The binder, an antibody Fv, covers a surface of the chemotaxis protein CheW from Alteromonadaceae where a short helix, several strands and neighbouring loops bring nonpolar and charged side chains together. The structures and binding effects described here are computed predictions, not measurements.

Target sequence: MLLFEVAGLTLAVPLTELGGIHQIETVNPLFGKPAWFKGVLLHRDEKYNVVDTAKWVMPEKALEKLAETTKYQYLIVLGESGWGLGCESLITTETLLPDEVKWRNVEASRPWLSGMVKKKMCALVNVPQFINMLNQGLSSND

Starting design: VH: QVQLKESGPGLVAPSQSLSITCTVSGFSLKLDAVNWVRQPPGKGLEWLGMIIIGSDTNYNSALKSRLSISKDNSKSQVFLKMNSLHTDDTARYYCARLYGRSRFYWGQGTTLTVSS VL: DIQMTQSPASLSASVGETVTITCRASGNIGKRLAWYQQKQGKSPQLLVYYASKLKDGVPSRFSGSGSGTQYSLKINSLQPEDFGSYYCQHSNFYLATFGGGTKLEIK

Predicted starting complex, target first:
Amino acid sequence: MLLFEVAGLTLAVPLTELGGIHQIETVNPLFGKPAWFKGVLLHRDEKYNVVDTAKWVMPEKALEKLAETTKYQYLIVLGESGWGLGCESLITTETLLPDEVKWRNVEASRPWLSGMVKKKMCALVNVPQFINMLNQGLSSND
Amino acid sequence: QVQLKESGPGLVAPSQSLSITCTVSGFSLKLDAVNWVRQPPGKGLEWLGMIIIGSDTNYNSALKSRLSISKDNSKSQVFLKMNSLHTDDTARYYCARLYGRSRFYWGQGTTLTVSS
Amino acid sequence: DIQMTQSPASLSASVGETVTITCRASGNIGKRLAWYQQKQGKSPQLLVYYASKLKDGVPSRFSGSGSGTQYSLKINSLQPEDFGSYYCQHSNFYLATFGGGTKLEIK
Repeated sequence: MLLFEVAGLTLAVPLTELGGIHQIETVNPLFGKPAWFKGVLLHRDEKYNVVDTAKWVMPEKALEKLAETTKYQYLIVLGESGWGLGCESLITTETLLPDEVKWRNVEASRPWLSGMVKKKMCALVNVPQFINMLNQGLSSND
Repeated sequence: QVQLKESGPGLVAPSQSLSITCTVSGFSLKLDAVNWVRQPPGKGLEWLGMIIIGSDTNYNSALKSRLSISKDNSKSQVFLKMNSLHTDDTARYYCARLYGRSRFYWGQGTTLTVSS
Repeated sequence: DIQMTQSPASLSASVGETVTITCRASGNIGKRLAWYQQKQGKSPQLLVYYASKLKDGVPSRFSGSGSGTQYSLKINSLQPEDFGSYYCQHSNFYLATFGGGTKLEIK
């Protein structure tokens, strides 16, 4: 699992589902996109759609507690989808045992969330479901 | 431009240790995965292991006890060490960068001969 | 761990023929599969990535297909320069693994 930080929340992506990690330098916004769509980034002739991860994953009430827009330094690419999550900082890679995680049913209201680490505030991302929701133009709050 | 270049000793005696250096340019060694692959003469490609962000490593399970991969981000170098060499370790050794969509960018490779 | 079973191990064909090489993964690899061509004494050269995307500069007679656990490389109108070895490869940020290879010989 690759662990990274967004607005005080730790997210984890399986290394088997990771598409790459890039430093964010220039993000080109697009007209007519949802508020969680940060824009487009070109890296090594590859085009990525950049997600405002905090706006996408967090409930509106949790976002209201944030004093300001988060500043993303890294792009966490989801599989081979062309989608990338903005994150503030990289933490490390960790091995998580199945019994360390409170798993969620895919039928839950947040299909992008596989589970939570029992002893800390770390959300495990279901990458295929996250990509599916992004392709449909949905966020966690839809 | 992505470039990887392997350099190693060429010839090593059995039971000795191998050290091969991969010098990279055109990508962030801090953020990207670098793999090691070998190919014995006339045989197929064998993945040895990788080093990823945070200097974590994953190895081919059959060779794990003899392998060590490390890196120095400031020098743009990745190192492969292999202990207790056998003549069967004679091969061309490659380093390769994993890029999105399951692509390897390969170095030229360096030949290691293990012989008395 | 994912294992790749590549077939056939060797193949003979005439110029102008169409050939197909297959790879089967021991589990779903989500199109994280590449095809490489290797000429004797040379480094592997990328032909296809993400199962079906042709690398720039590779002739259009090469094509890849597949999903889940089953993948194929097709070479239409075989040319003399196409002989050599072919490898499928699965990779992600946790592991990589290669098929056993296919030696393509021109009759």

Numbering is sequential along each chain. Binder residues are marked heavy or light, and all others are the target's. Each variant is compared with the parent sequence, the best design so far.

Light Tyr50, in CDR-L2, rests against the target's Glu80. Would you rate light Tyr50→Thr as positive, negative or null for affinity?

Prediction: Null, most likely. Threonine keeps the contact and adds a hydrogen bond to Glu80, perhaps offsetting the lost ring. The parent stays.

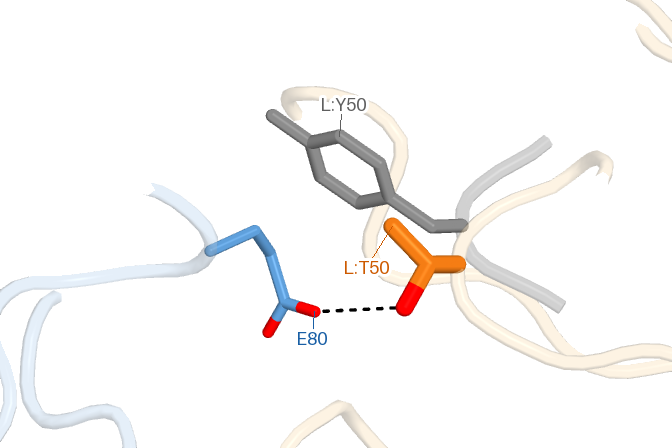
Light Tyr50→Thr beside Glu80, with the old side chain gray, the new one orange and target residues blue. The close-ups each come from a single predicted structure, whose polar contacts are dashed; only those that persist from model to model count as bonds in the text.

Heavy Leu31, in CDR-H1, lies against His22 and Tyr74. Is the heavy Leu31→Arg variant better, worse or the same as the parent?

Prediction: Much worse, and it is dropped. No reliable bound structure emerges. A long, charged side chain probably fits poorly where leucine sat against these rings.

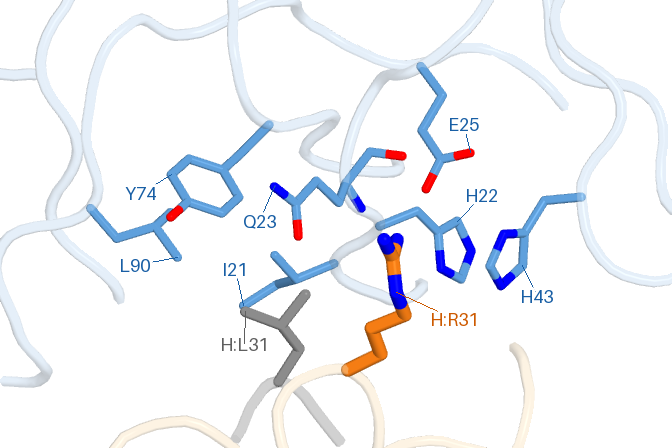
Heavy Leu31→Arg, overlaid on the parent's pose, near Ile21, His22 and Tyr74.

Heavy Asp56, in CDR-H2, hydrogen-bonds to Thr93, while light Phe93, in CDR-L3, covers Leu15, Leu18, Gly19 and Gly20. Weaker or stronger: the binder with heavy Asp56→Thr and light Phe93→Tyr?

Prediction: Stronger, and both substitutions carry forward. Threonine keeps the hydrogen bond and also packs against Thr93. Tyrosine covers the same patch and gains a backbone-to-backbone hydrogen bond with Leu15. Either could explain the gain.

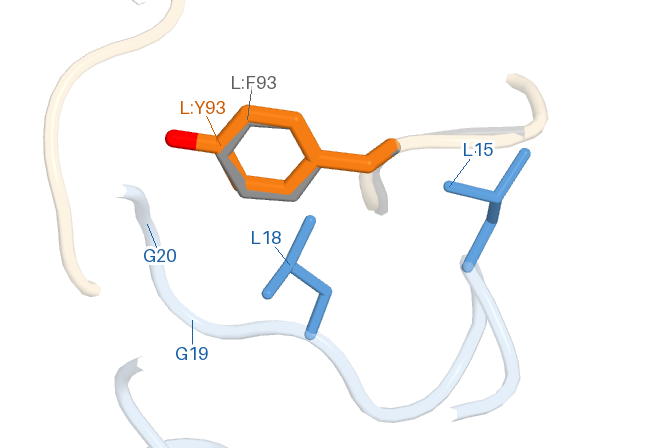
Light Phe93→Tyr with Leu15, Leu18, Gly19 and Gly20.

The backbone of heavy Gly26, in CDR-H1, hydrogen-bonds to Arg44, and heavy Ile53, in CDR-H2, touches Ile21 and Leu90. Do heavy Gly26→Asp and heavy Ile53→Val together favour or disfavour binding?

Prediction: They do neither, so the parent stays. Aspartate finds no lasting partner, and the shorter valine keeps Ile21 but loses Leu90. The lost contacts seem dispensable.

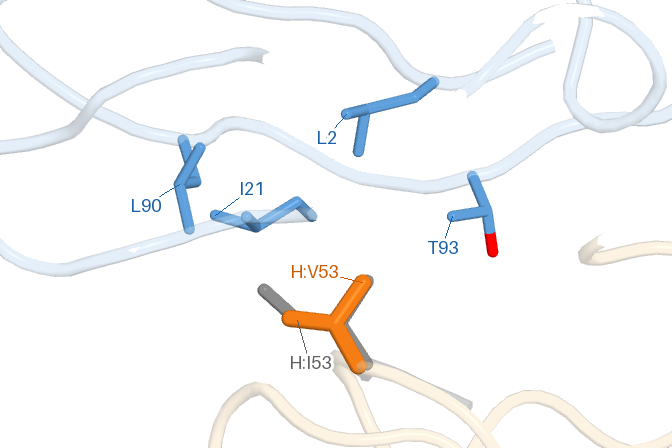
Heavy Ile53→Val among Leu2, Ile21, Leu90 and Thr93.

Heavy Asp32, in CDR-H1, grazes Ile21 and Arg44. Heavy Tyr99, in CDR-H3, leans on Arg44 and hydrogen-bonds to its backbone. What's the verdict on heavy Asp32→Phe with heavy Tyr99→Arg?

Prediction: Unfavourable, with much weaker binding and no dependable placement. Removing an acid and adding a base near Arg44 may cause repulsion, or the new ring may crowd the site. Neither is kept.

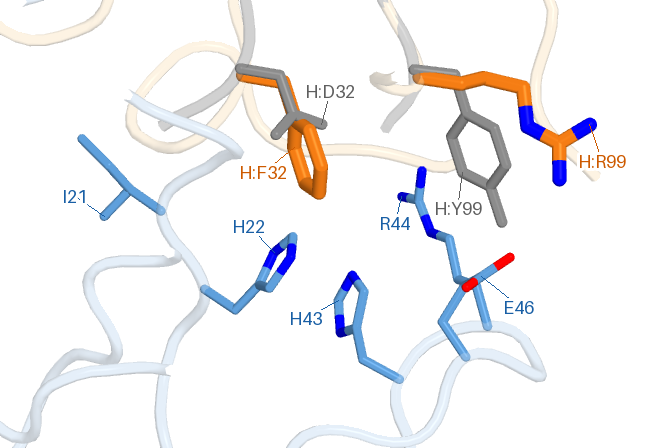
Heavy Asp32→Phe and heavy Tyr99→Arg, overlaid on the parent's pose, near Ile21, Arg44 and Glu46.

Heavy Ile53 contacts Ile21 and Leu90, and light Asn92, in CDR-L3, contacts Thr16. Is heavy Ile53→Pro with light Asn92→Ser harmful or helpful?

Prediction: Harmful, apparently, and both are discarded. Proline keeps Ile21 and gains a backbone hydrogen bond to Thr93, but loses Leu90. Serine only brushes Leu15 and Thr16, and light Tyr93 and light Tyr94 lose some packing. A looser CDR-L3 may outweigh new contacts elsewhere.

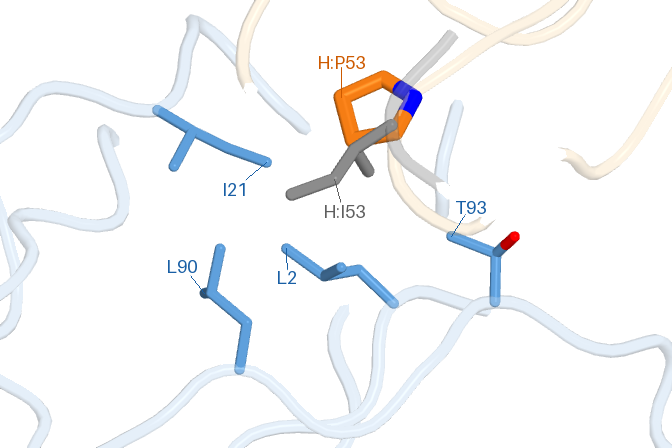
Heavy Ile53→Pro with Ile21, Leu90 and Thr93.

Heavy Leu31 nestles against Ile21, His22, Gln23 and Tyr74, and heavy Thr56 bonds to Thr93. Light Arg32, in CDR-L1, rests on Glu80, which heavy Ser102 grazes. How would you rate heavy Leu31→Ser, heavy Thr56→Tyr, heavy Ser102→Lys and light Arg32→Tyr together?

Prediction: Strongly negative, most likely, so the parent stays. The complex cannot be modelled with confidence. Losing leucine's nonpolar bulk is a plausible cause, though any of the substitutions could contribute.

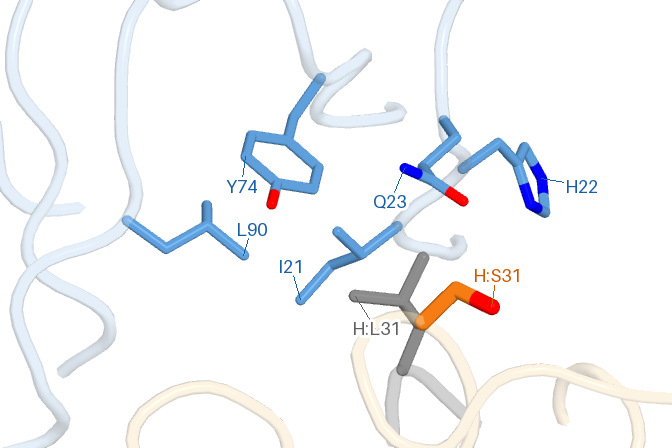
Heavy Leu31→Ser near Ile21, His22, Gln23 and Tyr74.

Heavy Arg101, in CDR-H3, packs against Glu80 and makes a backbone hydrogen bond to it, while light Asn92 touches Thr16. Is the variant with heavy Arg101→Lys and light Asn92→His better, worse or the same?

Prediction: Worse, and it is set aside. Both new residues keep those contacts, although light Tyr93 loses its packing against Leu15. The contacts explain little of the decline.

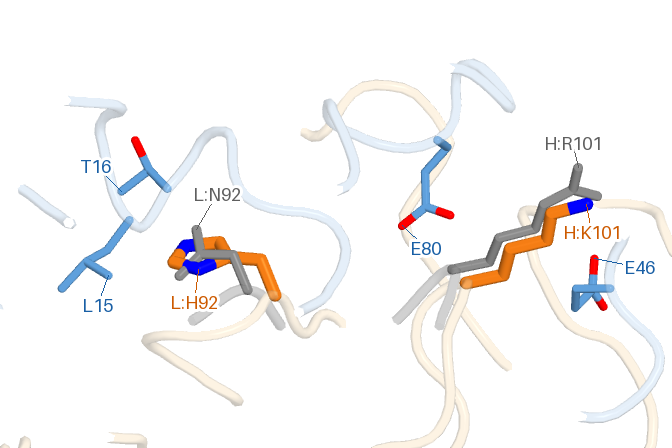
Heavy Arg101→Lys and light Asn92→His with Leu15, Thr16, Glu46 and Glu80.

Heavy Leu31 occupies the patch around His22, heavy Arg101 and light Tyr50 meet Glu80, and light Tyr93 covers Leu15 and Leu18 through Gly20. Weaker or stronger: the binder with heavy Leu31→Tyr, heavy Arg101→Gly, light Tyr50→Arg and light Tyr93→Thr?

Prediction: Far weaker, with no trustworthy structure, so the parent stays. Tyrosine may be too bulky at heavy 31, while glycine and threonine remove packing surface. No single substitution can be blamed.

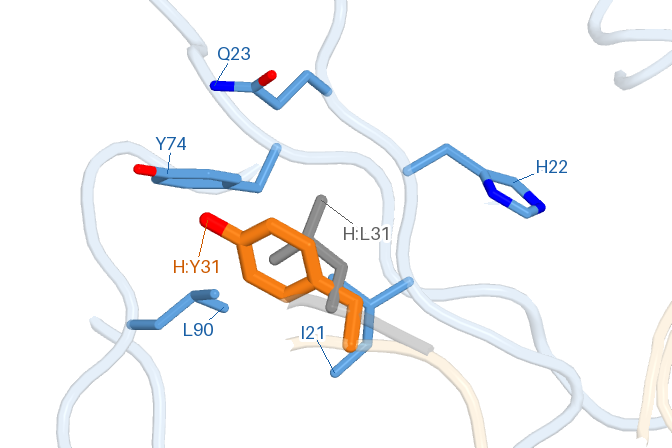
Heavy Leu31→Tyr near Ile21, His22, Gln23 and Tyr74.

Heavy Gly54, in CDR-H2, has no lasting contact with the target. Does heavy Gly54→Phe favour or disfavour binding?

Prediction: It favours binding and joins the parent sequence. The ring settles onto Leu90, Ile91 and Thr92, probably burying a largely nonpolar stretch of strand that glycine could not reach.

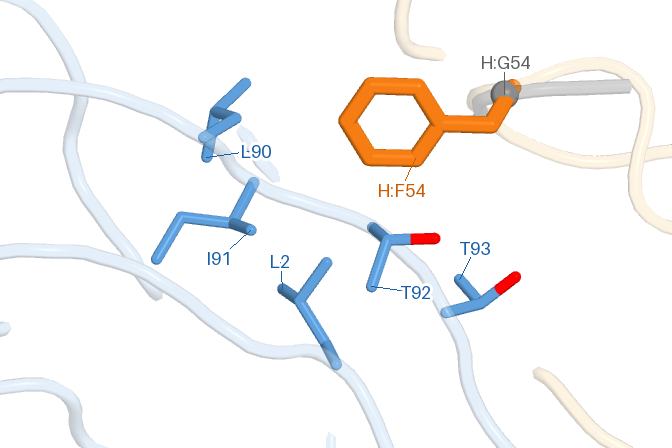
Heavy Gly54→Phe beside Leu90, Ile91 and Thr92.

In this parent, heavy Arg101 forms a salt bridge with Glu46 and contacts Glu80. Light Arg32 pairs with Glu80, light Tyr50 rests on it, and light Leu95 makes no steady contact. What's the verdict on heavy Arg101→Phe, light Arg32→Lys, light Tyr50→Arg and light Leu95→Ser?

Prediction: Favourable. Binding improves, and all four carry forward. Phenylalanine spreads across Glu17, Leu18, Gly19, Gly79 and Glu80. Light Arg50 takes over the salt bridge to Glu80, which the lysine only skims, and the serine stays clear of the target. Heavy Tyr99 now packs against Glu46 and hydrogen-bonds to Tyr48. The set may work by adding packing while keeping Glu80 paired.

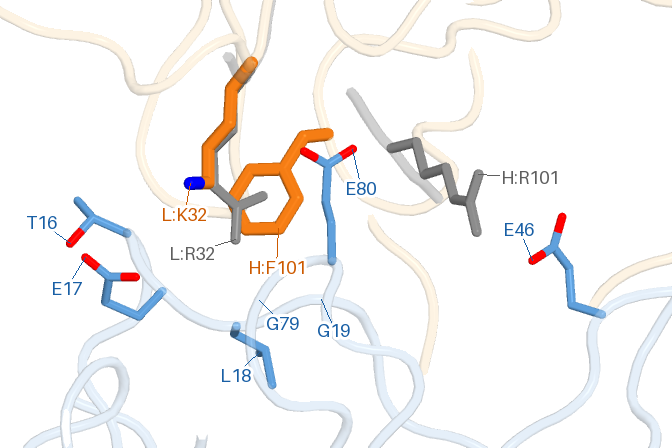
Heavy Arg101→Phe and light Arg32→Lys with Glu17, Leu18, Gly19, Gly79 and Glu80.

Heavy Phe101 lies across Glu17 through Gly19, Gly79 and Glu80. Is the reversal heavy Phe101→Arg harmful or helpful on its own?

Prediction: Harmful, apparently, so phenylalanine stays. Arginine regains the Glu46 salt bridge and bonds to the backbone of Ser81, but the broad packing disappears, as does the bond from heavy Tyr99 to Tyr48. Despite the nearby acids, a flat ring seems to suit this site better than a charge.

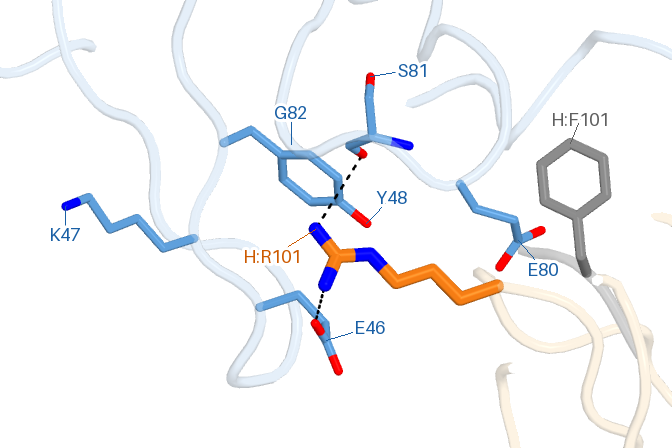
Heavy Phe101→Arg, with the parent overlaid on the variant's pose, near Glu46, Tyr48, Glu80 and Ser81.

Light Asn92 sits against Thr16 on the target's helix. Would you rate light Asn92→Tyr as positive, negative or null?

Prediction: Negative, most likely, so asparagine stays. Tyrosine still touches Thr16, and light Tyr93 reaches Ile21, but heavy Tyr99 loses its bond to Tyr48. The cause is unclear, though the variants carrying serine or histidine here also fared worse.

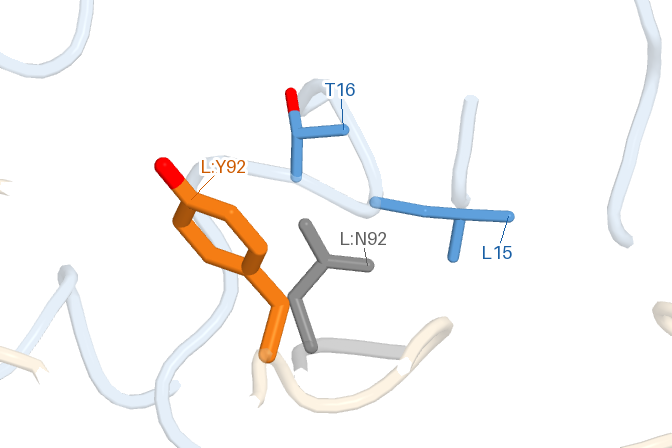
Light Asn92→Tyr beside Leu15 and Thr16.

Heavy Phe101 covers the patch around Gly19 and Gly79, light Lys32 skims Glu80, light Arg50 pairs with it, and light Ser91 has no steady contact. Is the variant with heavy Phe101→Arg, light Lys32→Arg, light Arg50→Tyr and light Ser91→Pro better, worse or the same?

Prediction: Worse, and the parent stays. Heavy Arg101 bridges to Glu46, light Arg32 reaches Glu80 and the backbone of Thr16, and proline has no lasting partner. Light Tyr50 touches Glu80 without a salt bridge, and heavy Tyr99 loses Glu46 and Tyr48. Removing the phenylalanine, unfavourable by itself, could account for this.

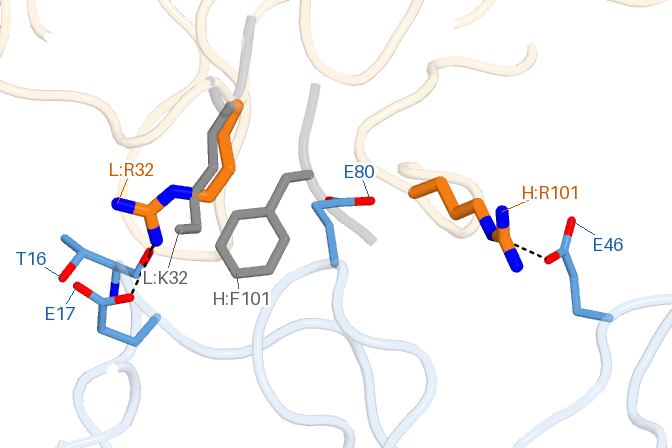
Heavy Phe101→Arg and light Lys32→Arg, with the parent overlaid on the variant's pose, near Thr16, Glu17, Glu46 and Glu80.

Heavy Ile53 touches Ile21 and Leu90, and light Tyr93 covers Leu15, Leu18 and Gly20. Weaker or stronger: the binder with heavy Ile53→Leu and light Tyr93→Phe?

Prediction: Neither, so the parent stays. Leucine keeps Ile21 and trades Leu90 for Leu2 and Thr93. Phenylalanine covers the same residues as tyrosine, suggesting that the ring matters more than its hydroxyl.

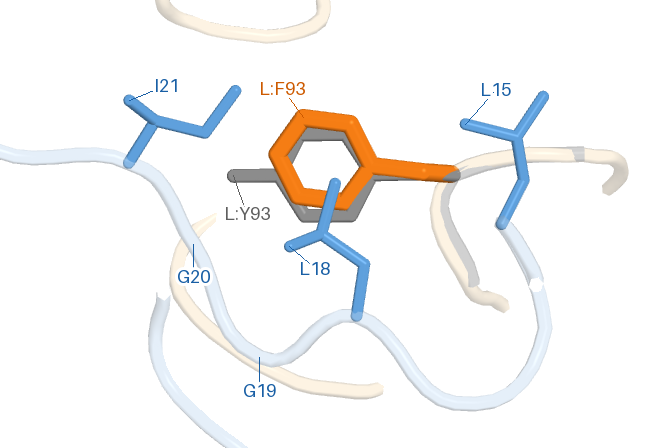
Light Tyr93→Phe with Leu15, Leu18, Gly19, Gly20 and Ile21.

Heavy Leu31 fits against Ile21, His22 and Tyr74. Does heavy Leu31→Asn favour or disfavour binding?

Prediction: It strongly disfavours binding and is dropped. Asparagine makes only glancing contact with Tyr74 and Leu90. Heavy Tyr99 and heavy Phe101 lose contacts, and light-chain gains, including a salt bridge from light Lys32 to Glu17, do not compensate. Since asparagine is near leucine's size, nonpolar character probably matters here.

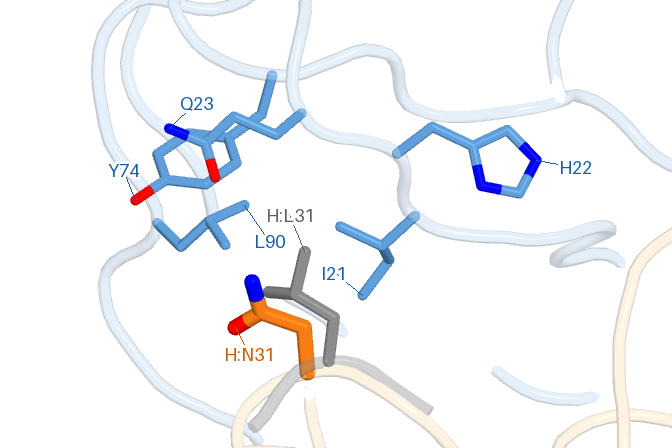
Heavy Leu31→Asn near Ile21, His22, Tyr74 and Leu90.

The best design overall carries heavy Gly54→Phe, Asp56→Thr and Arg101→Phe, with light Arg32→Lys, Tyr50→Arg, Phe93→Tyr and Leu95→Ser. It is predicted to bind far better than the start, through a confidently modelled interface.

Final design: VH: QVQLKESGPGLVAPSQSLSITCTVSGFSLKLDAVNWVRQPPGKGLEWLGMIIIFSTTNYNSALKSRLSISKDNSKSQVFLKMNSLHTDDTARYYCARLYGFSRFYWGQGTTLTVSS VL: DIQMTQSPASLSASVGETVTITCRASGNIGKKLAWYQQKQGKSPQLLVYRASKLKDGVPSRFSGSGSGTQYSLKINSLQPEDFGSYYCQHSNYYSATFGGGTKLEIK

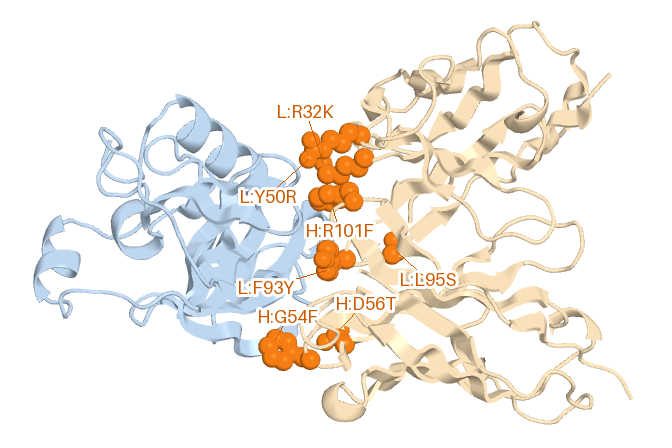
The final complex, with the target pale blue, the binder pale orange and side chains that differ from the start as orange spheres.

What does this target want from a binder? The predictions favour nonpolar packing at three heavy-chain positions: leucine at 31 against Ile21, His22 and Tyr74, phenylalanine at 54 over Leu90 through Thr92, and phenylalanine at 101 across Gly19 and Gly79. An aromatic ring at light 93 and an aliphatic side chain at heavy 53 fill out the surface, apparently with some latitude.

Polar contacts surround this packing. Heavy Thr56 bonds to Thr93, heavy Tyr99 to Tyr48, heavy Arg103 to Glu46 and light Arg50 to Glu80, though none was tested alone in this design. The predictions argue against charged or polar replacements at heavy 31, arginine in place of heavy Phe101, replacing light Asn92, and the combination of heavy Phe32 with heavy Arg99 near the target's Arg44.